Biochemist: How does this 82-residue minibinder sit on its target, a bacterial Activator of Hsp90 ATPase homologue 1/2-like C-terminal domain-containing protein?

Target: MTERSIAHGSFTVERKYKHAPSKVYSAWSNPEFKRQWFGSPSPDKPKDVMDFRVGGREFNEAEMGGDTYVFDVTYRDIVPDNRIIYTYEMLKNGARISVSLATVEFFPEAAGTRMVVKEDGAFLDGLDKMADREAGTNYIIDLMGKWLDEQ

Starting design: SDEDDEENEREIERLAKEVYDKAKKEQGGKLKLTKKQREALIKNAKKYIRKNSDLDKVSDKEIEKIIRRFKSIVFFAQGSSQ

Predicted structure:
């Protein structure tokens, strides 16, 4: 019997880059670039999609150790070089473990960019925790930063 | 060639998956890693890939990059707060 609950939480991840806002934004907006740090969309995974427009869908499925994770996104608002807003859910083995609103903002700062990623989430039935998602978000954003610096 | 690069990437991902699956089994069916443990697992995956594949034209840096991004959605979903 599944114990039902909703844990609400929010977190913010902020990074400063020596790259212009258009370059930092392109890491999110260009599927070929996003794959290099996020691993998706992958040409080897036919279910992967990334339709980067308002109302478009991003879908990524990955398996590790017998568990299957789904990252399923709808883009809600996009202002080029300035902001991206999307909603997403995370599934584990077919069970929804969280639903989130994510915002990404790009602020010009001298010759670089200050990027602010904020998530407001509903973490479901004890299957997911905000602190774990925050740690995972920091991990993935650091991969993005490394990729940017290598370009 | 682009076809050779894609084949190499698939082989790296396949072998990395074997390492991650073994680590999960050894931890009793769950894989929740501290940052230090994750880095060690990535290092072990690189060693395993070198031992079990013929990728002498692909740098260690490129192999590591593929390992990290291949599992990024899982680490994004299940990052350790420890």
């Amino acid at each position: 019997m599944t114990e039902r609950s909703i844990a609400h939480g929010s977190f913010t991840v902020e990074r400063k880059y020596k790259h212009a806002p258009s370059k930092v934004y392109s890491a999110w907006s260009n599927p070929e670039f996003k794959r290099q740090w996020f691993g998706s969309p992958s040409p080897d995974k036919p279910k992967d999609v990334m339709d980067f427009r308002v109302g478009g869908r991003e879908f990524n499925e990955a398996e590790m150790g017998g568990d299957t994770y789904v990252f399923d996104v709808t883009y809600r608002d996009i202002v080029p070089d300035n902001r991206i807003i999307y909603t997403y859910e995370m599934l584990k083995n077919g069970a929804r473990i969280s639903v989130s609103l994510a915002t990404v903002e790009f602020f010009p700062e001298a010759a670089g960019t200050r990027m602010v990623v904020k998530e407001d989430g509903a973490f479901l039935d004890g299957l997911d925790k905000m602190a774990d998602r925050e740690a995972g978000t920091n991990y993935i954003i650091d991969l993005m930063g490394k990729w940017l610096d290598e370009q | 060639s682009d076809e050779d690069d894609e084949e190499n990437e698939r082989e790296i991902e396949r072998l990395a998956k074997e390492v991650y699956d073994k680590a999960k089994k050894e931890q009793g069916g769950k894989l929740k890693l501290t940052k230090k443990q994750r880095e060690a697992l990535i290092k072990n995956a690189k060693k395993y890939i070198r031992k079990n594949s013929d990728l002498d034209k692909v740098s260690d840096k490129e192999i590591e990059k593929i390992i990290r991004r291949f599992k990024s959605i899982v680490f994004f979903a299940q990052g350790s707060s420890q």

Structural biologist: Mainly through its third helix. Binder Ile73, Val74, Phe75, Phe76 and Ala77 meet a largely nonpolar surface that includes target Met64, Tyr69, Phe71, Met90 and Tyr139. The first helix reaches target Met64 and Gly65, and salt bridges lie around the edges. All the structures and binding effects here are computed, not measured, and may be mistaken.

Biochemist: What does F75M do?

Structural biologist: The mutant is predicted to bind far worse. Binder Phe75 lies against target Met64 and Tyr139, and with methionine there is no reliable bound arrangement. A flexible chain probably cannot replace the broad ring between those residues.

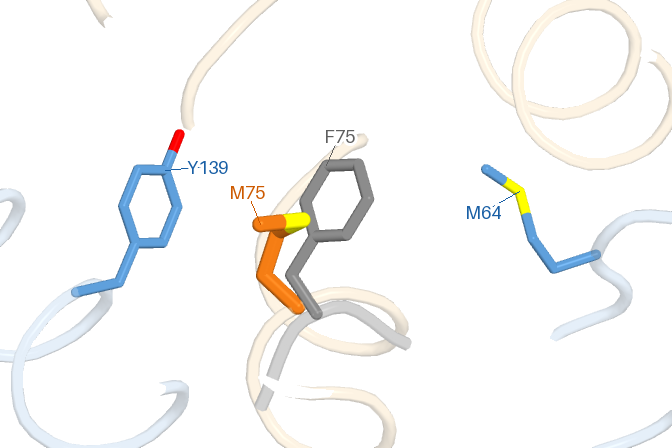
F75M beside target Met64 and Tyr139, with the old side chain gray, the new one orange and target residues blue. Throughout, dashed lines are the polar contacts of just the one model drawn; only those that persist from model to model count as bonds in the text.

Biochemist: And R69L?

Structural biologist: A large predicted loss. Binder Arg69 sits near the like charge of target Arg35, but it also hydrogen-bonds to Gln36 and touches Gly39. With leucine the binder's placement becomes uncertain, suggesting that arginine's reach and polar contact outweigh any repulsion.

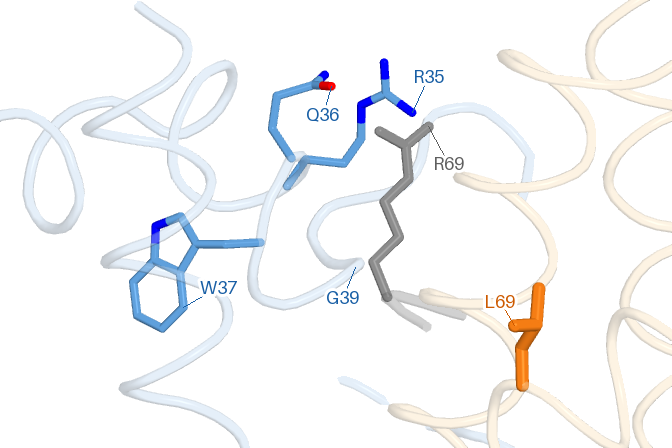
R69L laid onto the earlier pose, with target Arg35, Gln36, Trp37 and Gly39.

Biochemist: What about S81A, in the binder's tail?

Structural biologist: It ranks far higher and becomes the running best. Serine rested on target Ala131, whereas alanine only grazes Asp132 and Ala135. Elsewhere, binder Lys71 gains packing against target Ala62 and Glu63, and binder Ile73 against Glu61. The helix may settle differently, but the local contacts don't explain so large a gain.

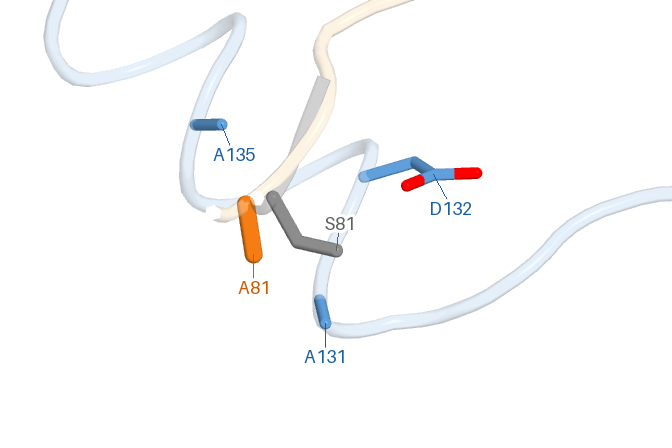
S81A with target Ala131, Asp132 and Ala135.

Biochemist: With Ala81 in place, how does I73F fare?

Structural biologist: Predicted binding is much weaker. The ring keeps isoleucine's target neighbours, including Phe38, Asn60, Tyr69 and Phe71, and adds Met90. However, binder Glu9 loses its salt bridge to target Arg35, and binder Arg68 its backbone hydrogen bond to Tyr139. The extra bulk may shift the binder at a cost that new contacts cannot repay.

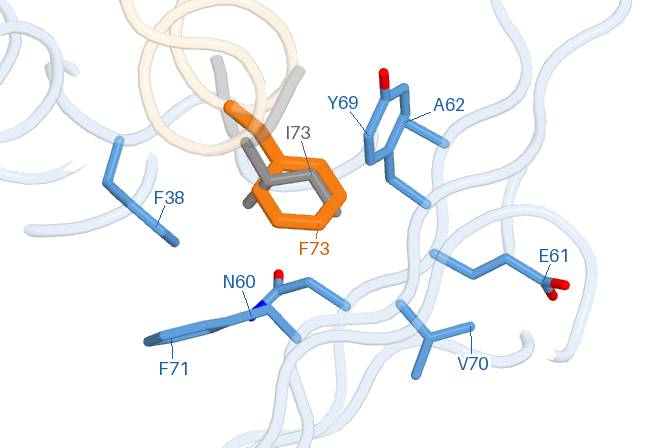
I73F among target Phe38, Asn60, Ala62, Tyr69 and Phe71.

Biochemist: What happens with G79K?

Structural biologist: It ranks far lower. Binder Gly79, just past the third helix, brushes target Asp132, Ala135 and Gly136, and the lysine mutant has no dependable pose. Despite the nearby acid, there may be too little room, or the loop may need glycine's backbone freedom.

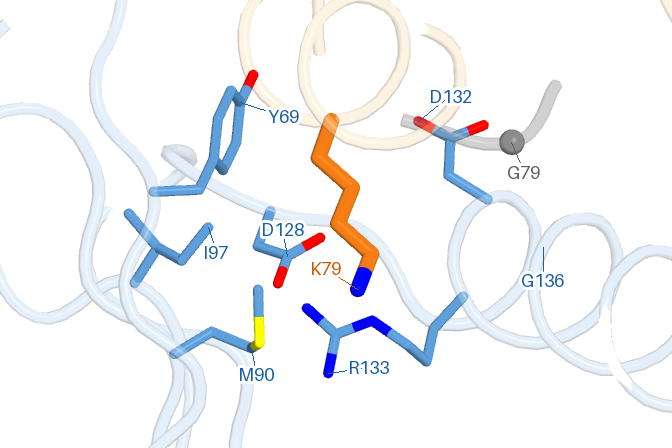
G79K laid onto the earlier pose, near target Asp128, Asp132, Arg133 and Gly136.

Biochemist: And K71F on the binder?

Structural biologist: This mutant is predicted to bind more tightly, and is the new running best. Lysine touched target Ala62, Glu63 and Met64 and hydrogen-bonded to the Glu63 backbone. Phenylalanine keeps only Met64, but an aromatic ring plausibly suits that greasy, sulfur-containing side chain. Meanwhile, binder Ser72 switches its hydrogen bond from the backbone of target Phe38 to that of Gly39, and binder Phe76 gains contact with Phe38. Binder Glu9 and Lys32 lose their salt bridges, so those appear dispensable.

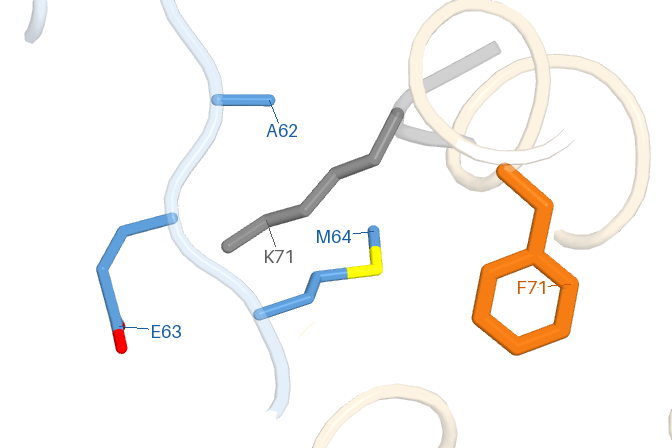
K71F with target Ala62, Glu63 and Met64.

Biochemist: What does K61R change?

Structural biologist: Predicted binding is about the same, so Lys61 stays. Either residue forms a salt bridge with target Glu150, and arginine's added packing there seems to count for little.

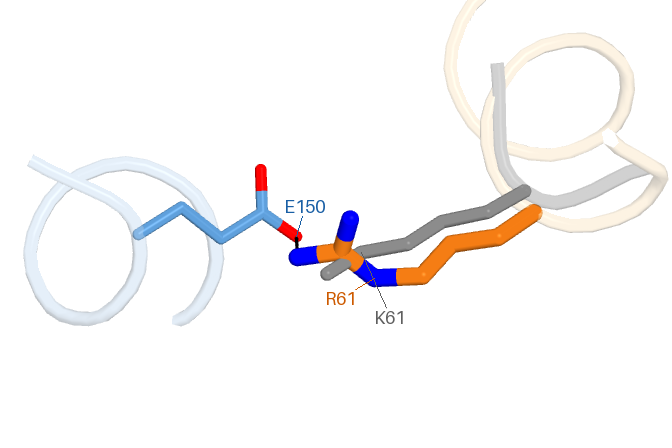
K61R with target Glu150.

Biochemist: How about F76L and Q78A together?

Structural biologist: The pair is predicted to bind better, and both mutations join the running best. Binder Leu76 occupies phenylalanine's pocket, lined by target Phe38, Phe71, Met90, Arg133, Thr137 and Ile140, giving up Tyr88 and adding Gly136. Binder Ala78 still touches target Tyr69 but lacks glutamine's hydrogen bond to it. Alanine's preference for helices could help, though this mutant alone cannot say which mutation matters.

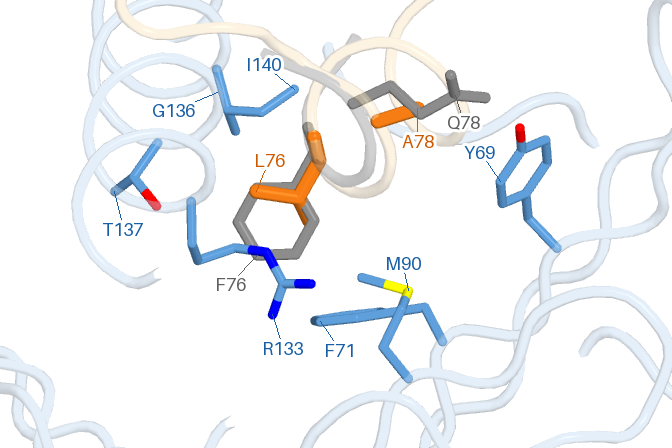
F76L and Q78A with target Tyr69, Phe71, Met90, Arg133 and Ile140.

Biochemist: What about L76D?

Structural biologist: It is predicted to bind far more weakly. Leucine filled that mostly hydrophobic pocket, and with aspartate no convincing complex emerges. Burying a short, charged side chain probably costs too much, even with target Arg133 nearby.

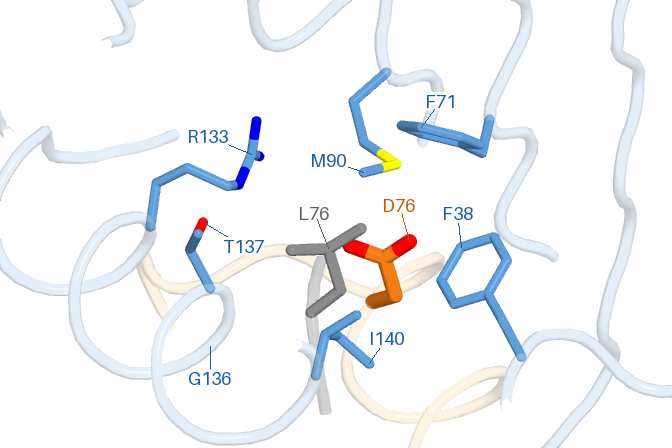
L76D laid onto the earlier pose, among target Phe38, Phe71, Met90, Arg133 and Ile140.

Biochemist: And F70W with A77V?

Structural biologist: Together they rank far lower. Binder Phe70 touched target Ser40 and Met64, while tryptophan keeps only Met64. Valine meets target Tyr69 and Met90 just as alanine did. Elsewhere, binder Lys17 comes off target Met64 and binder Arg69 off Phe38. Both mutations add bulk, so crowding is plausible, but neither can be singled out.

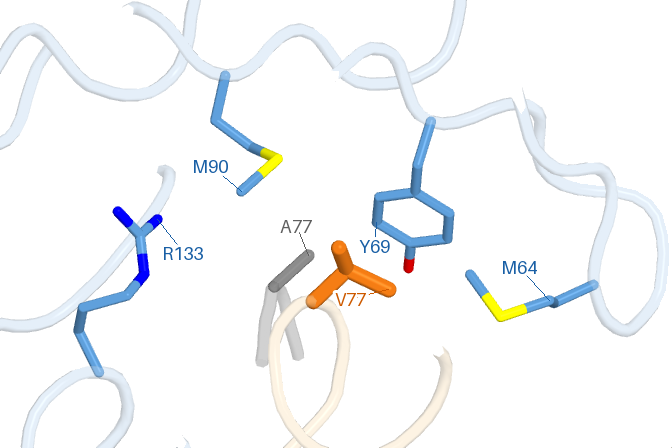
A77V with target Met64, Tyr69, Met90 and Arg133.

Biochemist: What if L76F puts the original ring back?

Structural biologist: The ranking hardly moves, and Leu76 stays. Phenylalanine regains target Tyr88 in the same pocket but loses the backbone hydrogen bond to Arg133. Since the two residues are roughly equivalent here, the earlier paired gain probably came from Q78A.

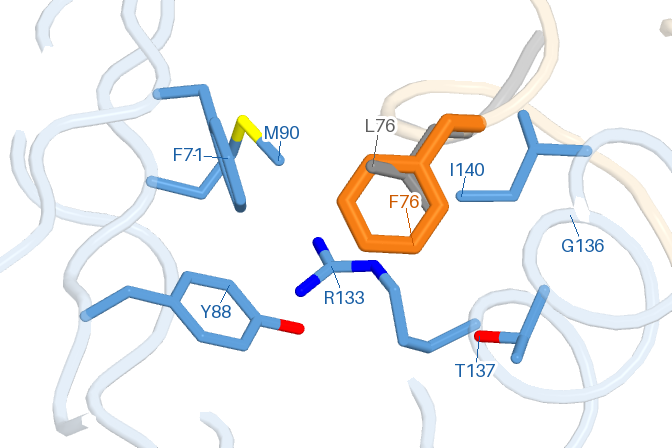
L76F among target Phe71, Tyr88, Met90, Arg133 and Ile140.

Biochemist: What does Y20Q do in the first helix?

Structural biologist: It brings a large predicted loss. Binder Tyr20 covers target Met64 and Gly65, and with glutamine the binder cannot be placed reliably. Binder Phe70, Phe71 and Val74 also touch that methionine, so tyrosine may complete a hydrophobic enclosure that a polar amide leaves open.

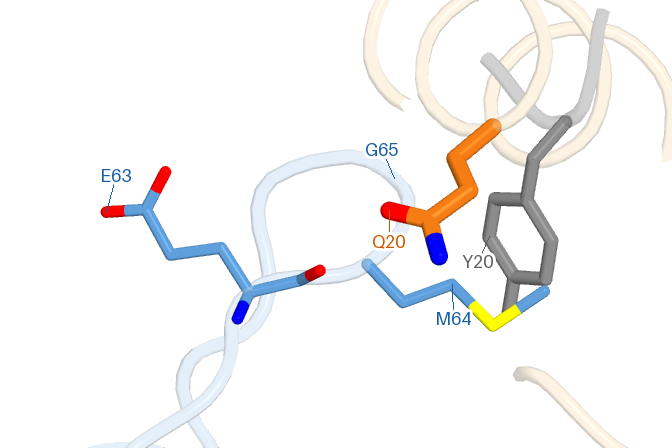
Y20Q with target Glu63, Met64 and Gly65.

Biochemist: How does I73S compare?

Structural biologist: Predicted binding is far weaker. Isoleucine nestles against target Phe38, Gly39, Asn60 and Ala62, whereas the serine mutant has no well-defined position on the target. Serine is probably too small and polar for that space.

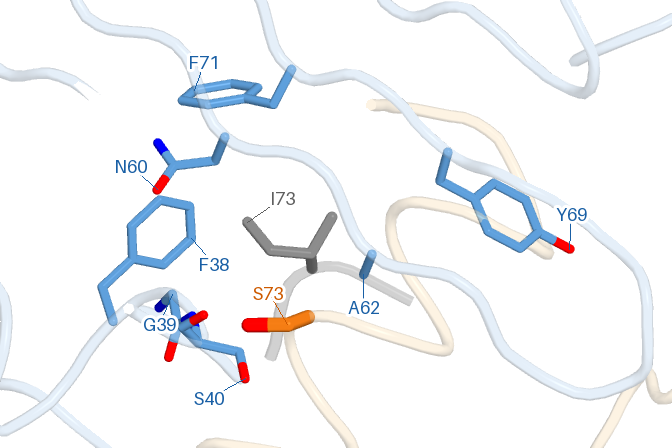
I73S laid onto the earlier pose, with target Phe38, Gly39, Asn60 and Ala62.

Biochemist: And I73V?

Structural biologist: It ranks about level, so the running best keeps Ile73. Valine holds on to target Phe38 and Ala62 while losing Gly39 and Asn60. Taken with serine and phenylalanine, this suggests a site suited to a medium-sized, branched hydrophobic residue.

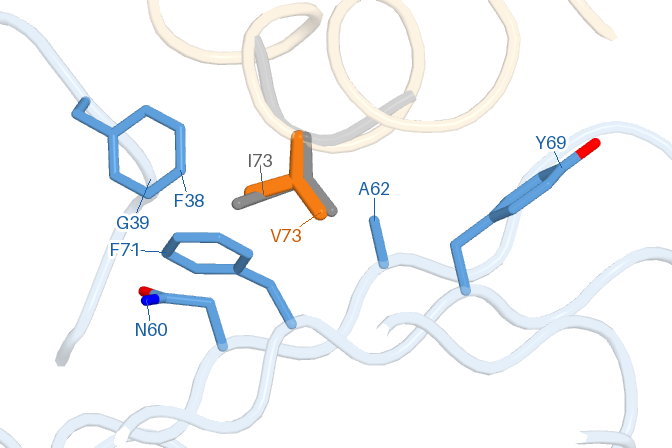
I73V with target Phe38, Gly39, Asn60 and Ala62.

Biochemist: What about K65L?

Structural biologist: Predicted binding is essentially unchanged, and Lys65 stays. In the running best it only skims target Gln36, Trp147 and Glu150, and leucine makes similarly glancing contact with Leu143. Neither appears to contribute much.

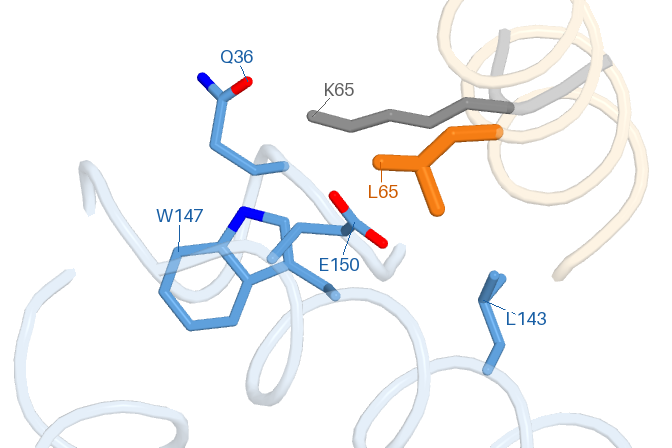
K65L near target Gln36, Leu143, Trp147 and Glu150.

Biochemist: What happens when R68E is combined with I73V?

Structural biologist: The mutant is predicted to bind worse. Binder Glu68 replaces a like-charge approach to target Lys146 with a salt bridge, keeping the contacts with Tyr139 and Leu143. Binder Val73 touches target Phe38 and Asn60 but loses Gly39 and Ala62. Because I73V alone was neutral, R68E or the combination is the likely cause, though the contacts don't show why.

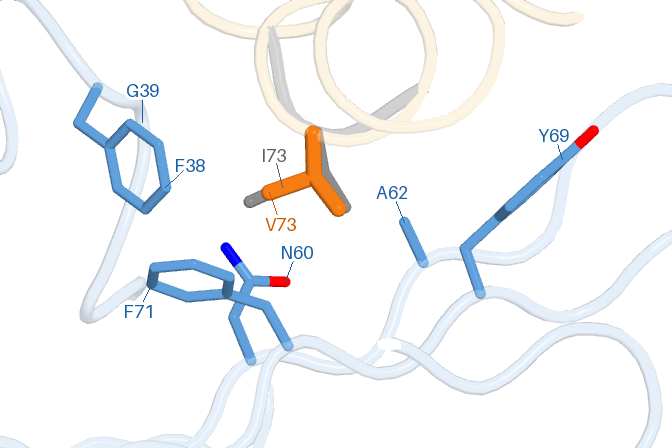
I73V in the double mutant, with target Phe38, Gly39, Asn60 and Ala62.

Biochemist: And L76Y?

Structural biologist: There is no clear predicted gain or loss, so Leu76 remains. Tyrosine keeps the same pocket neighbours and trades the backbone hydrogen bond to target Arg133 for a hydrogen bond to Tyr88. The pocket seems to accept several large side chains, including a ring whose hydroxyl can find a partner.

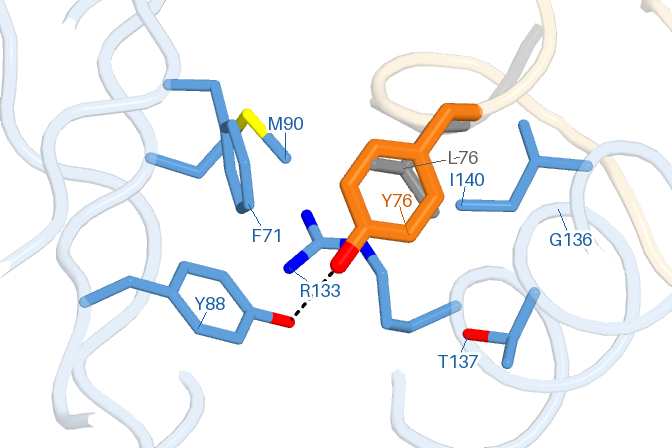
L76Y among target Phe71, Tyr88, Met90, Arg133 and Ile140.

Biochemist: Which design comes out best overall?

Structural biologist: The one carrying K71F, F76L, Q78A and S81A. It is predicted to bind far better than the start, with a confidently modelled interface.

Final design: SDEDDEENEREIERLAKEVYDKAKKEQGGKLKLTKKQREALIKNAKKYIRKNSDLDKVSDKEIEKIIRRFFSIVFLAAGSAQ

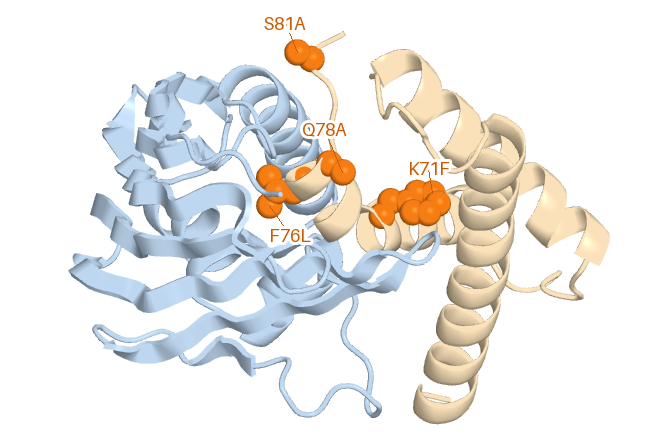
The final complex, with the target pale blue, the binder pale orange and side chains that differ from the start as orange spheres.

Biochemist: So what does this target want from a binder?

Structural biologist: The predictions favor a closely fitted hydrophobic face on the third helix, supported by the first. Binder position 76 takes leucine, phenylalanine or tyrosine in the pocket around target Met90 and Ile140, while position 73 prefers isoleucine or valine. Aromatic rings are favored at binder positions 20 and 71, against target Met64, and at 75, against target Tyr139. Arginine is worth keeping at binder position 69 and probably at 68. Toward the tail, small residues are favored: alanine at 81 and probably 78, and glycine at 79. Positions 61 and 65 look more forgiving.

The predictions argue against aspartate at binder position 76, serine or phenylalanine at 73, lysine at 79, and enlarging 70 and 77 together. An extra salt bridge or contact does not by itself mean tighter predicted binding.